# Shaping an antibody Fv against a HicB antitoxin

The starting design was an antibody Fv modelled against a bacterial HicB family antitoxin from a type II toxin-antitoxin system. Its VH domain spanned a helix and the neighboring strands of the target, while VL met the strands and an acidic loop. The structures and outcomes described here are a model's predictions, plausible but never measured.

Target sequence: MNLIIEIEQEEDGRWIAEVPDIPGALAYGHTREEAIARVKALSLRVIAERMENGEAVPEMNDVFSVTA

Starting design: VH: EVQLVESGGGLVQPGGSLRLSCAASGFYFGTSQIHWVRQAPGKGLEWVASIIPIEGTSYYADSVKGRFTISADTSKNTAYLQMNSLRAEDTAVYYCARFNYQRVGGKYVPFSYWGQGTLVTVSS VL: DIQMTQSPSSLSASVGDRVTITCRASQDIYDHLAWYQQKPGKAPKLLIYSASNLQSGVPSRFSGSRSGTDFTLTISSLQPEDFATYYCQQDDYSSEPWTFGQGTKVEIK

Here is the predicted structure of the unmutated complex.
Amino acid sequence: MNLIIEIEQEEDGRWIAEVPDIPGALAYGHTREEAIARVKALSLRVIAERMENGEAVPEMNDVFSVTA
Amino acid sequence: EVQLVESGGGLVQPGGSLRLSCAASGFYFGTSQIHWVRQAPGKGLEWVASIIPIEGTSYYADSVKGRFTISADTSKNTAYLQMNSLRAEDTAVYYCARFNYQRVGGKYVPFSYWGQGTLVTVSS
Amino acid sequence: DIQMTQSPSSLSASVGDRVTITCRASQDIYDHLAWYQQKPGKAPKLLIYSASNLQSGVPSRFSGSRSGTDFTLTISSLQPEDFATYYCQQDDYSSEPWTFGQGTKVEIK
């Protein structure tokens, strides 16, 4: 699954980035690259928290394989 | 619906401790900024502390540093304010507030929502 | 640290009056300023965000404006339900702490 980052520059010069498929994944940066890196990190934290709480995370279905 | 419900206020002696709770619902708690703001009787609003629950990053007003600790439990959608070494000047209504951005008309705009507050009275 | 200087601290007005409240920031905060209304025993209610934008459900008699670091809340025709205390707040998303003005109490003349 490919997560899409939406990004734009605001009037005060800051960059805002969002991953629409991950609830609450929105971050600011002083540069475009910083905003992208921060929203990626935030998205992964949200995904980890959902997994730890027992929630289904279909965005990650194909990332891991279990051998048993 | 966004809801923030504060609890844990009460009467306490100087030097004592209280733990306030802020139960949240209707939004993504982990990525929201959660703030505590207090208002002494007849006075203005004073910011106390903030946290981003999933990151654990926290900030404090100088007046409470070393005495108060903000924390969050993302599995319970609840933020806490542990208040130690309480003083008479800490007497106030304590509000829990959520701050985050929403997309409105193609722009990201700040949005805040406040609970109804819980009273803390520090008195002999 | 950003300081918000709000004036006046109180005012008396009649229904129908035009009311103006000002707030000055100690440094440039762009449009990162909110206005709140608070009635006794209630939590603050957001009126204006980003200096000049009305929150959903807020009557159009409320307006906000900015000139540099000076911010103004205007009530064009005061209504009975508008008698309250008003606060400005610097609300930057960054890790900087929130800062409030000291409040303006609007009372019945």

Numbering runs sequentially along each chain, and binder residues are marked VH or VL. VH I54, E55 and T74 lay along the target helix bearing R45, V46 and E49, with VH Y28 and T31 beside the target's P23–G24 loop. From CDR-H3, VH Y101 and Y108 covered the strands around target L26, and VH R103 paired with target E8. VL Y30, H32 and D92 engaged target D12 and R14. Each mutant was made from, and compared with, the best design so far, called the incumbent.

## CDR-H1 and the light-chain loops

VH Y28N + VL Y30K + VL Y93I was computed to be unfavorable. The three tyrosines had rested on target P23, D12 and Y28, respectively, and the mutant could not be placed reliably. Losing so much aromatic surface may have been the cause, though no single swap could be blamed.

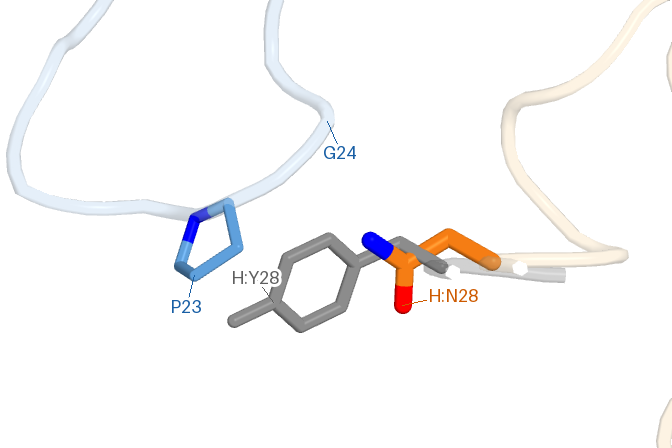
VH Y28N beside target P23 and G24, with the old side chain in gray, the new one in orange and target residues in blue. Each close-up shows one of several predicted models, with close polar atoms joined by dashes; the description keeps to bonds found in a majority of the models.

Predicted binding was weaker for VH Y28L + T31A + Y108F, which also lacked a dependable pose. Besides replacing the ring over target P23, these swaps deleted two hydroxyls. VH T31 had hydrogen-bonded to the backbone of target G24, and VH Y108 to target E18, so lost polar anchoring was one possible explanation.

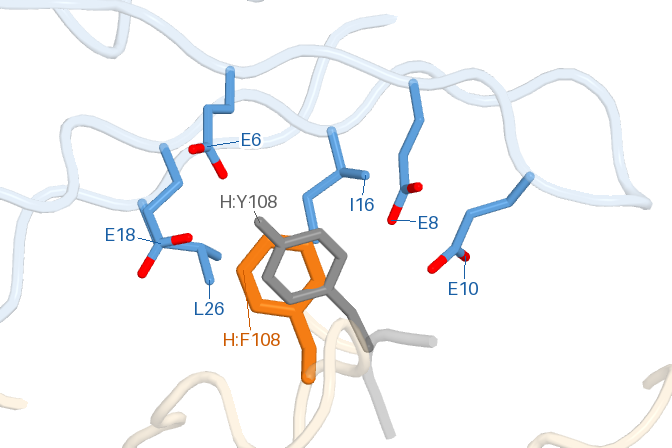
VH Y108F among target E8, I16, E18 and L26.

With VH F111K + VL Y30F + VL S94D, predicted binding grew stronger, and this mutant became the incumbent. VL F30 lay against target E11 as well as D12. VL D94 only grazed target R14 and H30, and VH 111 made no lasting contact before or after. Elsewhere, VH Y28 gained a hydrogen bond to target E49 and VL R66 a salt bridge to target E11, hinting at a small shift in how the Fv sat.

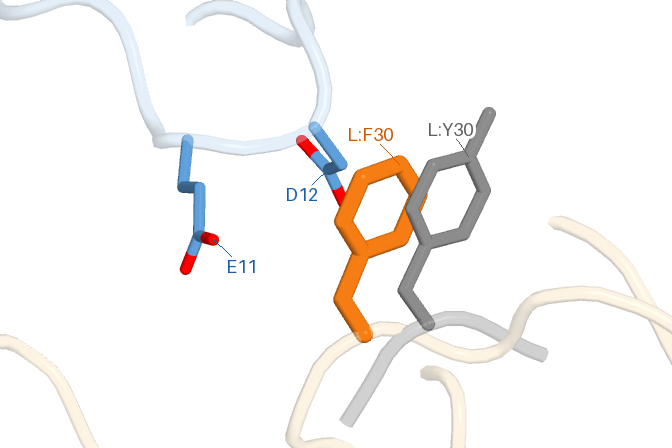
VL Y30F next to target E11 and D12.

## The helix and its neighboring loop

On its own, VH T31E was computed to be strongly unfavorable. Threonine had fitted against target G24 and L42 while bonding to the G24 backbone; with glutamate, no credible pose emerged. A longer, charged side chain probably could not shed its water and settle into this snug, largely nonpolar spot.

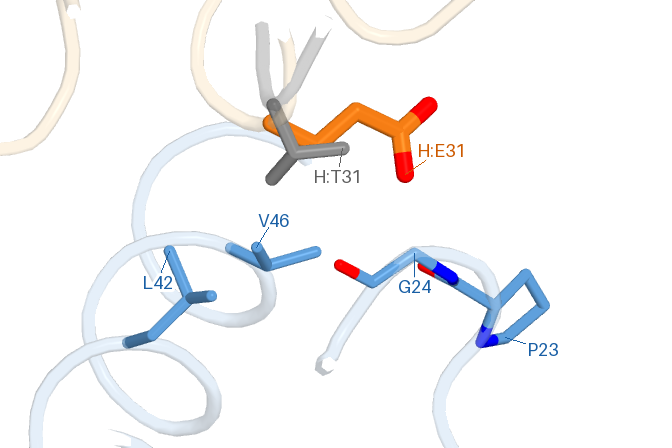
VH T31E with target P23, G24, L42 and V46.

VH T31P + S32A + I54V strengthened predicted binding and was carried forward. Proline gave up the hydrogen bond but touched target V46 in addition to G24 and L42, as might suit a compact nonpolar ring. VH V54 kept isoleucine's contacts with target R45, V46 and E49, while VH 32 stayed out of steady contact. VH R103 gained a salt bridge to target E6, and VH Y28 let go of target V46 and E49. The benefit could be assigned only to the three swaps together.

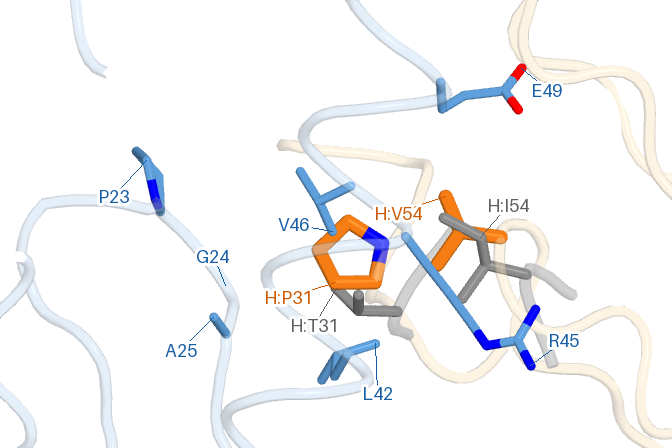
VH T31P + I54V near target G24, L42, R45, V46 and E49.

Much weaker binding was predicted for VH Y28W + V54L + E55K. The tryptophan spread beyond target P23 to I22, V46 and R50, the leucine added a backbone hydrogen bond to target R45, and the lysine lay on target L42 as glutamate had. Across the interface, however, VH Y101 lost target Y28 and VH Y108 lost target E8. Extra bulk at the helix may have pulled CDR-H3 partly off the strands.

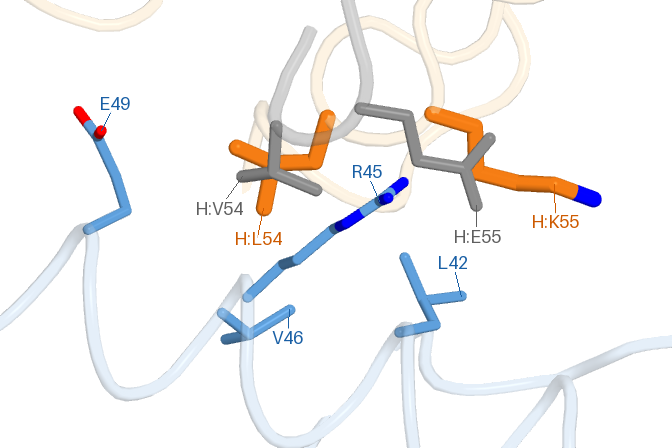
VH V54L + E55K along target L42, R45, V46 and E49.

## CDR-H3 and the strand face

VH E55Y + VH Y108N + VL F30H was computed to be highly unfavorable, and its pose was too uncertain to interpret. VH E55 had touched target L42, and VL F30 target D12. The broadest footprint belonged to VH Y108, which covered target E8, I16, E18 and L26, a surface that asparagine would be too small to span.

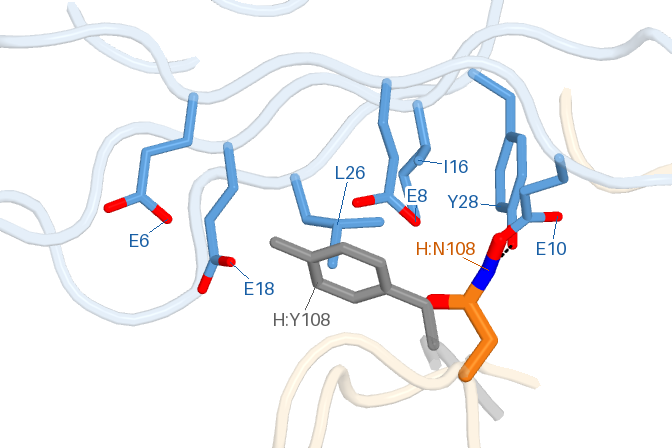
VH Y108N over target E8, I16, E18 and L26.

Predicted binding also fell sharply with VH E55P + G106L + Y108S, again without a reliable placement. Serine offered a hydroxyl but lacked the tyrosine's ring and reach. The other swaps could have distorted their loops, since proline restricts the backbone and leucine lacks the flexibility of VH G106, which had just brushed target E8.

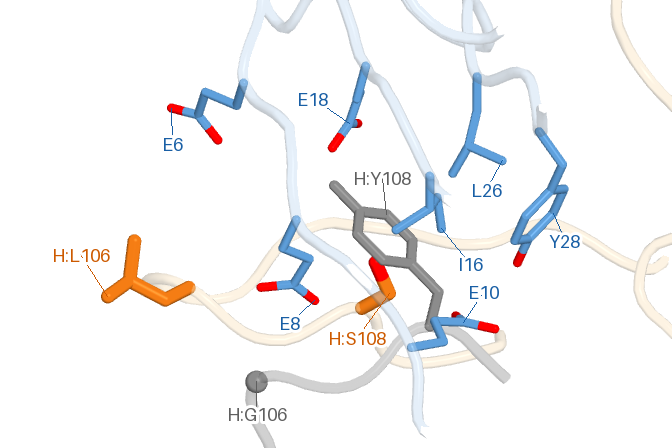
VH Y108S + G106L near target E8, I16, E18 and L26.

The single swap VH Y101L made predicted binding much stronger and supplied the new incumbent. Leucine met the same target residues as tyrosine, L26 and Y28, so a smaller, wholly nonpolar side chain probably fitted this patch better. Surrounding contacts adjusted too. VH E55 reached target R45, VL H32 settled on target D12, and VL D92 escaped a close approach to the like-charged D12. VL D92 also traded its salt bridge with target R14 for a backbone hydrogen bond, and VH R103 lost target E6. Salt bridges could evidently be given up in a better design.

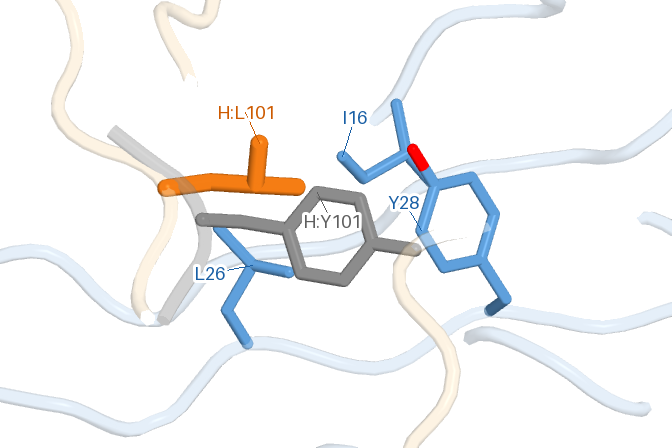
VH Y101L against target I16, L26 and Y28.

## The center and margins of the interface

VL N53S left predicted binding essentially unchanged and was not kept. Neither asparagine nor serine at this CDR-L2 position made steady contact with the target.

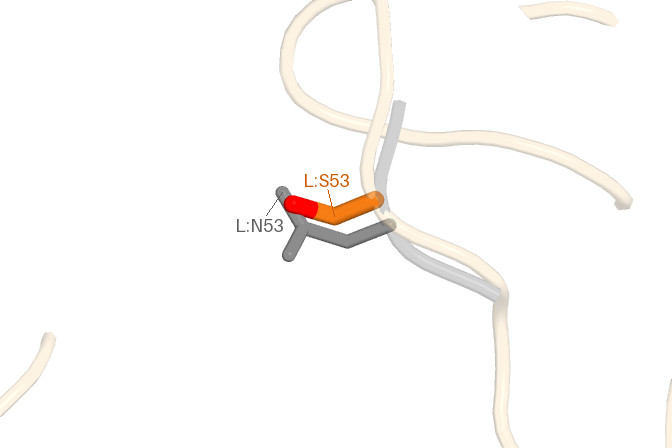
VL N53S, with no target residue close enough to draw.

For VH S58A, the computed effect was likewise neutral. The swap removed a CDR-H2 hydroxyl that had no regular partner on the target, and alanine found none either.

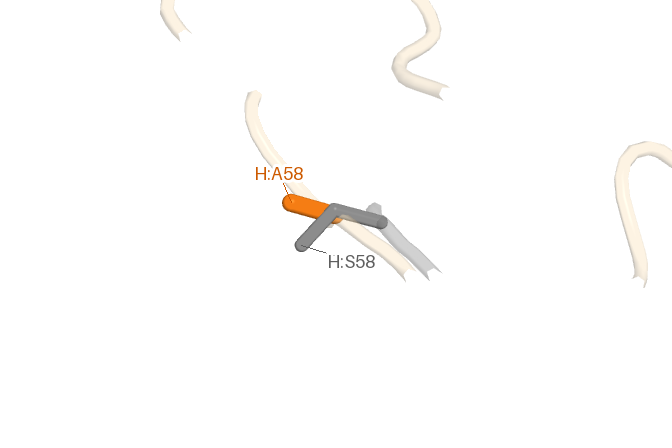
VH S58A, with no target residue near enough to show.

VH L101Y + VL H32V + VL D94M was computed to be very unfavorable. The restored tyrosine touched target Y28 but no longer L26, and valine only skimmed target D12, where histidine had rested. In the incumbent, VL D94 lay on target Y28 and formed a salt bridge with target R38; uncharged methionine moved to target R14 and H30 instead. The result agreed with a preference for leucine at VH 101, although the VL swaps may have shared the cost.

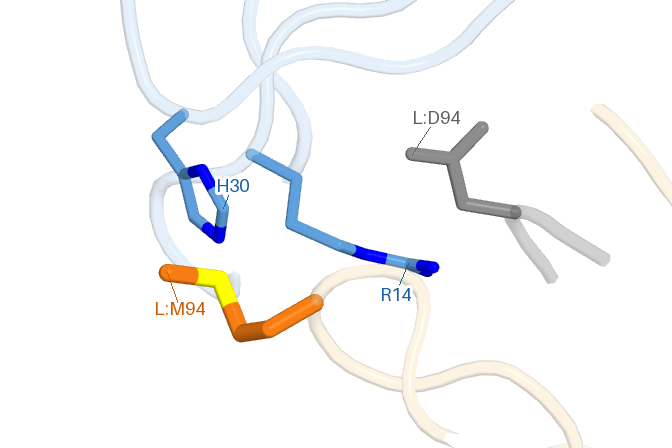
VL D94M near target R14 and H30, with the old binder laid onto the new pose.

Predicted binding hardly moved with VH Q102E, so the incumbent stood. Although it sat between two contacting residues, VH 102 did not engage the target with either side chain, which probably explains why the added charge was tolerated.

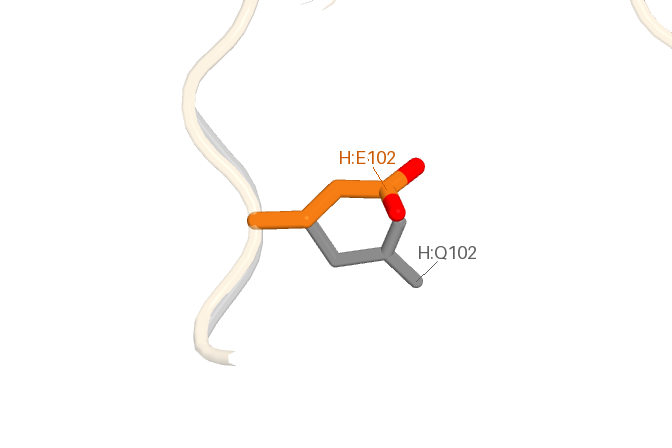
VH Q102E, with no target residue in drawing range.

## Contacts across both domains

VH P31T + A32S + E55A was computed to be about neutral and was not adopted. Threonine covered target G24 and L42 and hydrogen-bonded to the backbone of target P23, while VH 32 remained uninvolved. Alanine lost glutamate's contact with target L42 and scarcely reached R45. Target V46 passed from VH 31 and V54 to VH Y28. Unless opposing effects cancelled, neither VH P31 nor VH E55 was essential.

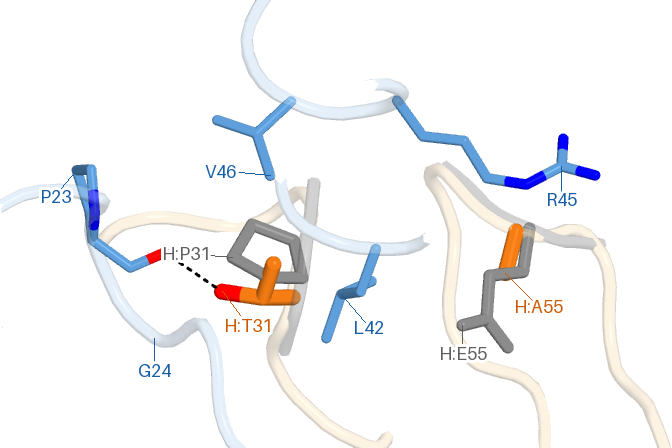
VH P31T + E55A beside target P23, G24, L42, R45 and V46.

For VH R103Q + VH Y108W + VL F30I, predicted binding was far weaker. Glutamine lost the salt bridge to target E8. Tryptophan still covered target I16, E18 and L26, but hydrogen-bonded to E8 instead of E18. VL I30 touched target E11 and D12, while VL H32 slipped off D12 and VL D92 returned to a salt bridge with target R14. Disturbed pairing with the strand glutamates was a plausible, though unisolated, cause.

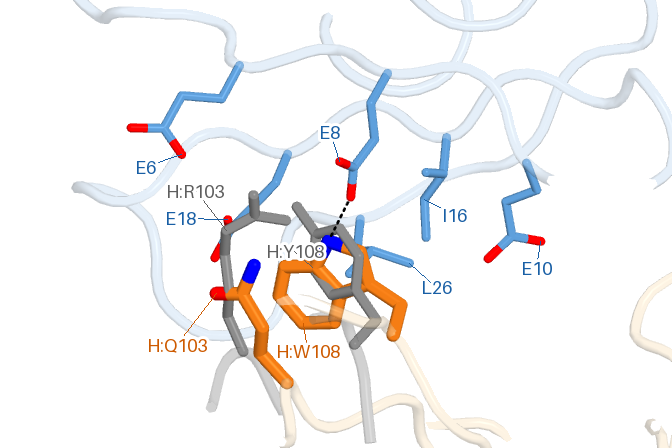
VH Y108W + R103Q among target E8, I16, E18 and L26.

VH Y28F + VH E55R + VL D94E brought no clear change in predicted binding, leaving the incumbent in place. Phenylalanine stayed on target P23, suggesting that the hydroxyl was dispensable. Arginine kept contact with target L42 but lost R45. VL E94 preserved the contacts with target Y28 and R38 and added a salt bridge to R14, without a net gain for the mutant.

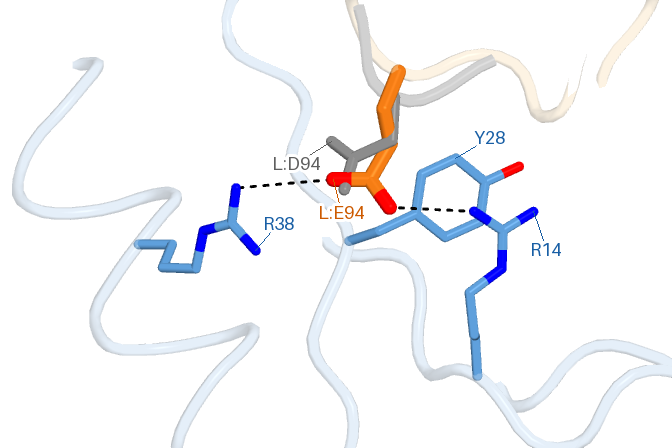
VL D94E with target R14, Y28 and R38.

## What the target favored

The best design carried VH T31P + S32A + I54V + Y101L + F111K and VL Y30F + S94D. Its modelled interface was confident, and its predicted binding was much stronger than that of the starting design.

Final design: VH: EVQLVESGGGLVQPGGSLRLSCAASGFYFGPAQIHWVRQAPGKGLEWVASIIPVEGTSYYADSVKGRFTISADTSKNTAYLQMNSLRAEDTAVYYCARFNLQRVGGKYVPKSYWGQGTLVTVSS VL: DIQMTQSPSSLSASVGDRVTITCRASQDIFDHLAWYQQKPGKAPKLLIYSASNLQSGVPSRFSGSRSGTDFTLTISSLQPEDFATYYCQQDDYDSEPWTFGQGTKVEIK

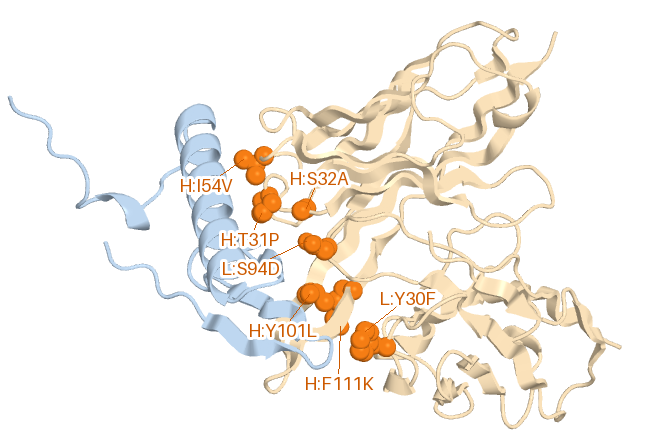
The final complex, with the target in pale blue, the binder in pale orange and side chains that differ from the start as orange spheres.

On the strands, the predictions most clearly favored leucine over tyrosine at VH 101, against target L26 and Y28. They also supported keeping VH Y108 across target I16 and L26 with its bond to E18, and a positive VH R103 opposite target E8. Every mutant that altered VH 108 or 103 fared worse, although each carried other swaps.

Around the helix, they favored compact side chains: proline or threonine at VH 31 and valine at VH 54, with VH T74 bonding to target E49. Tyrosine or phenylalanine at VH 28 suited target P23, and VH 55 appeared permissive. On the VL side, the favored arrangement placed F30 and H32 against target D12, D92 at target R14, Y93 on target Y28, and an acidic residue at VL 94 facing target R38.

The predictions argued against glutamate at VH 31 and, less directly, against crowding the helix or stripping aromatic side chains from VH 28 and 108. Single swaps at positions without steady target contact offered no computed gain.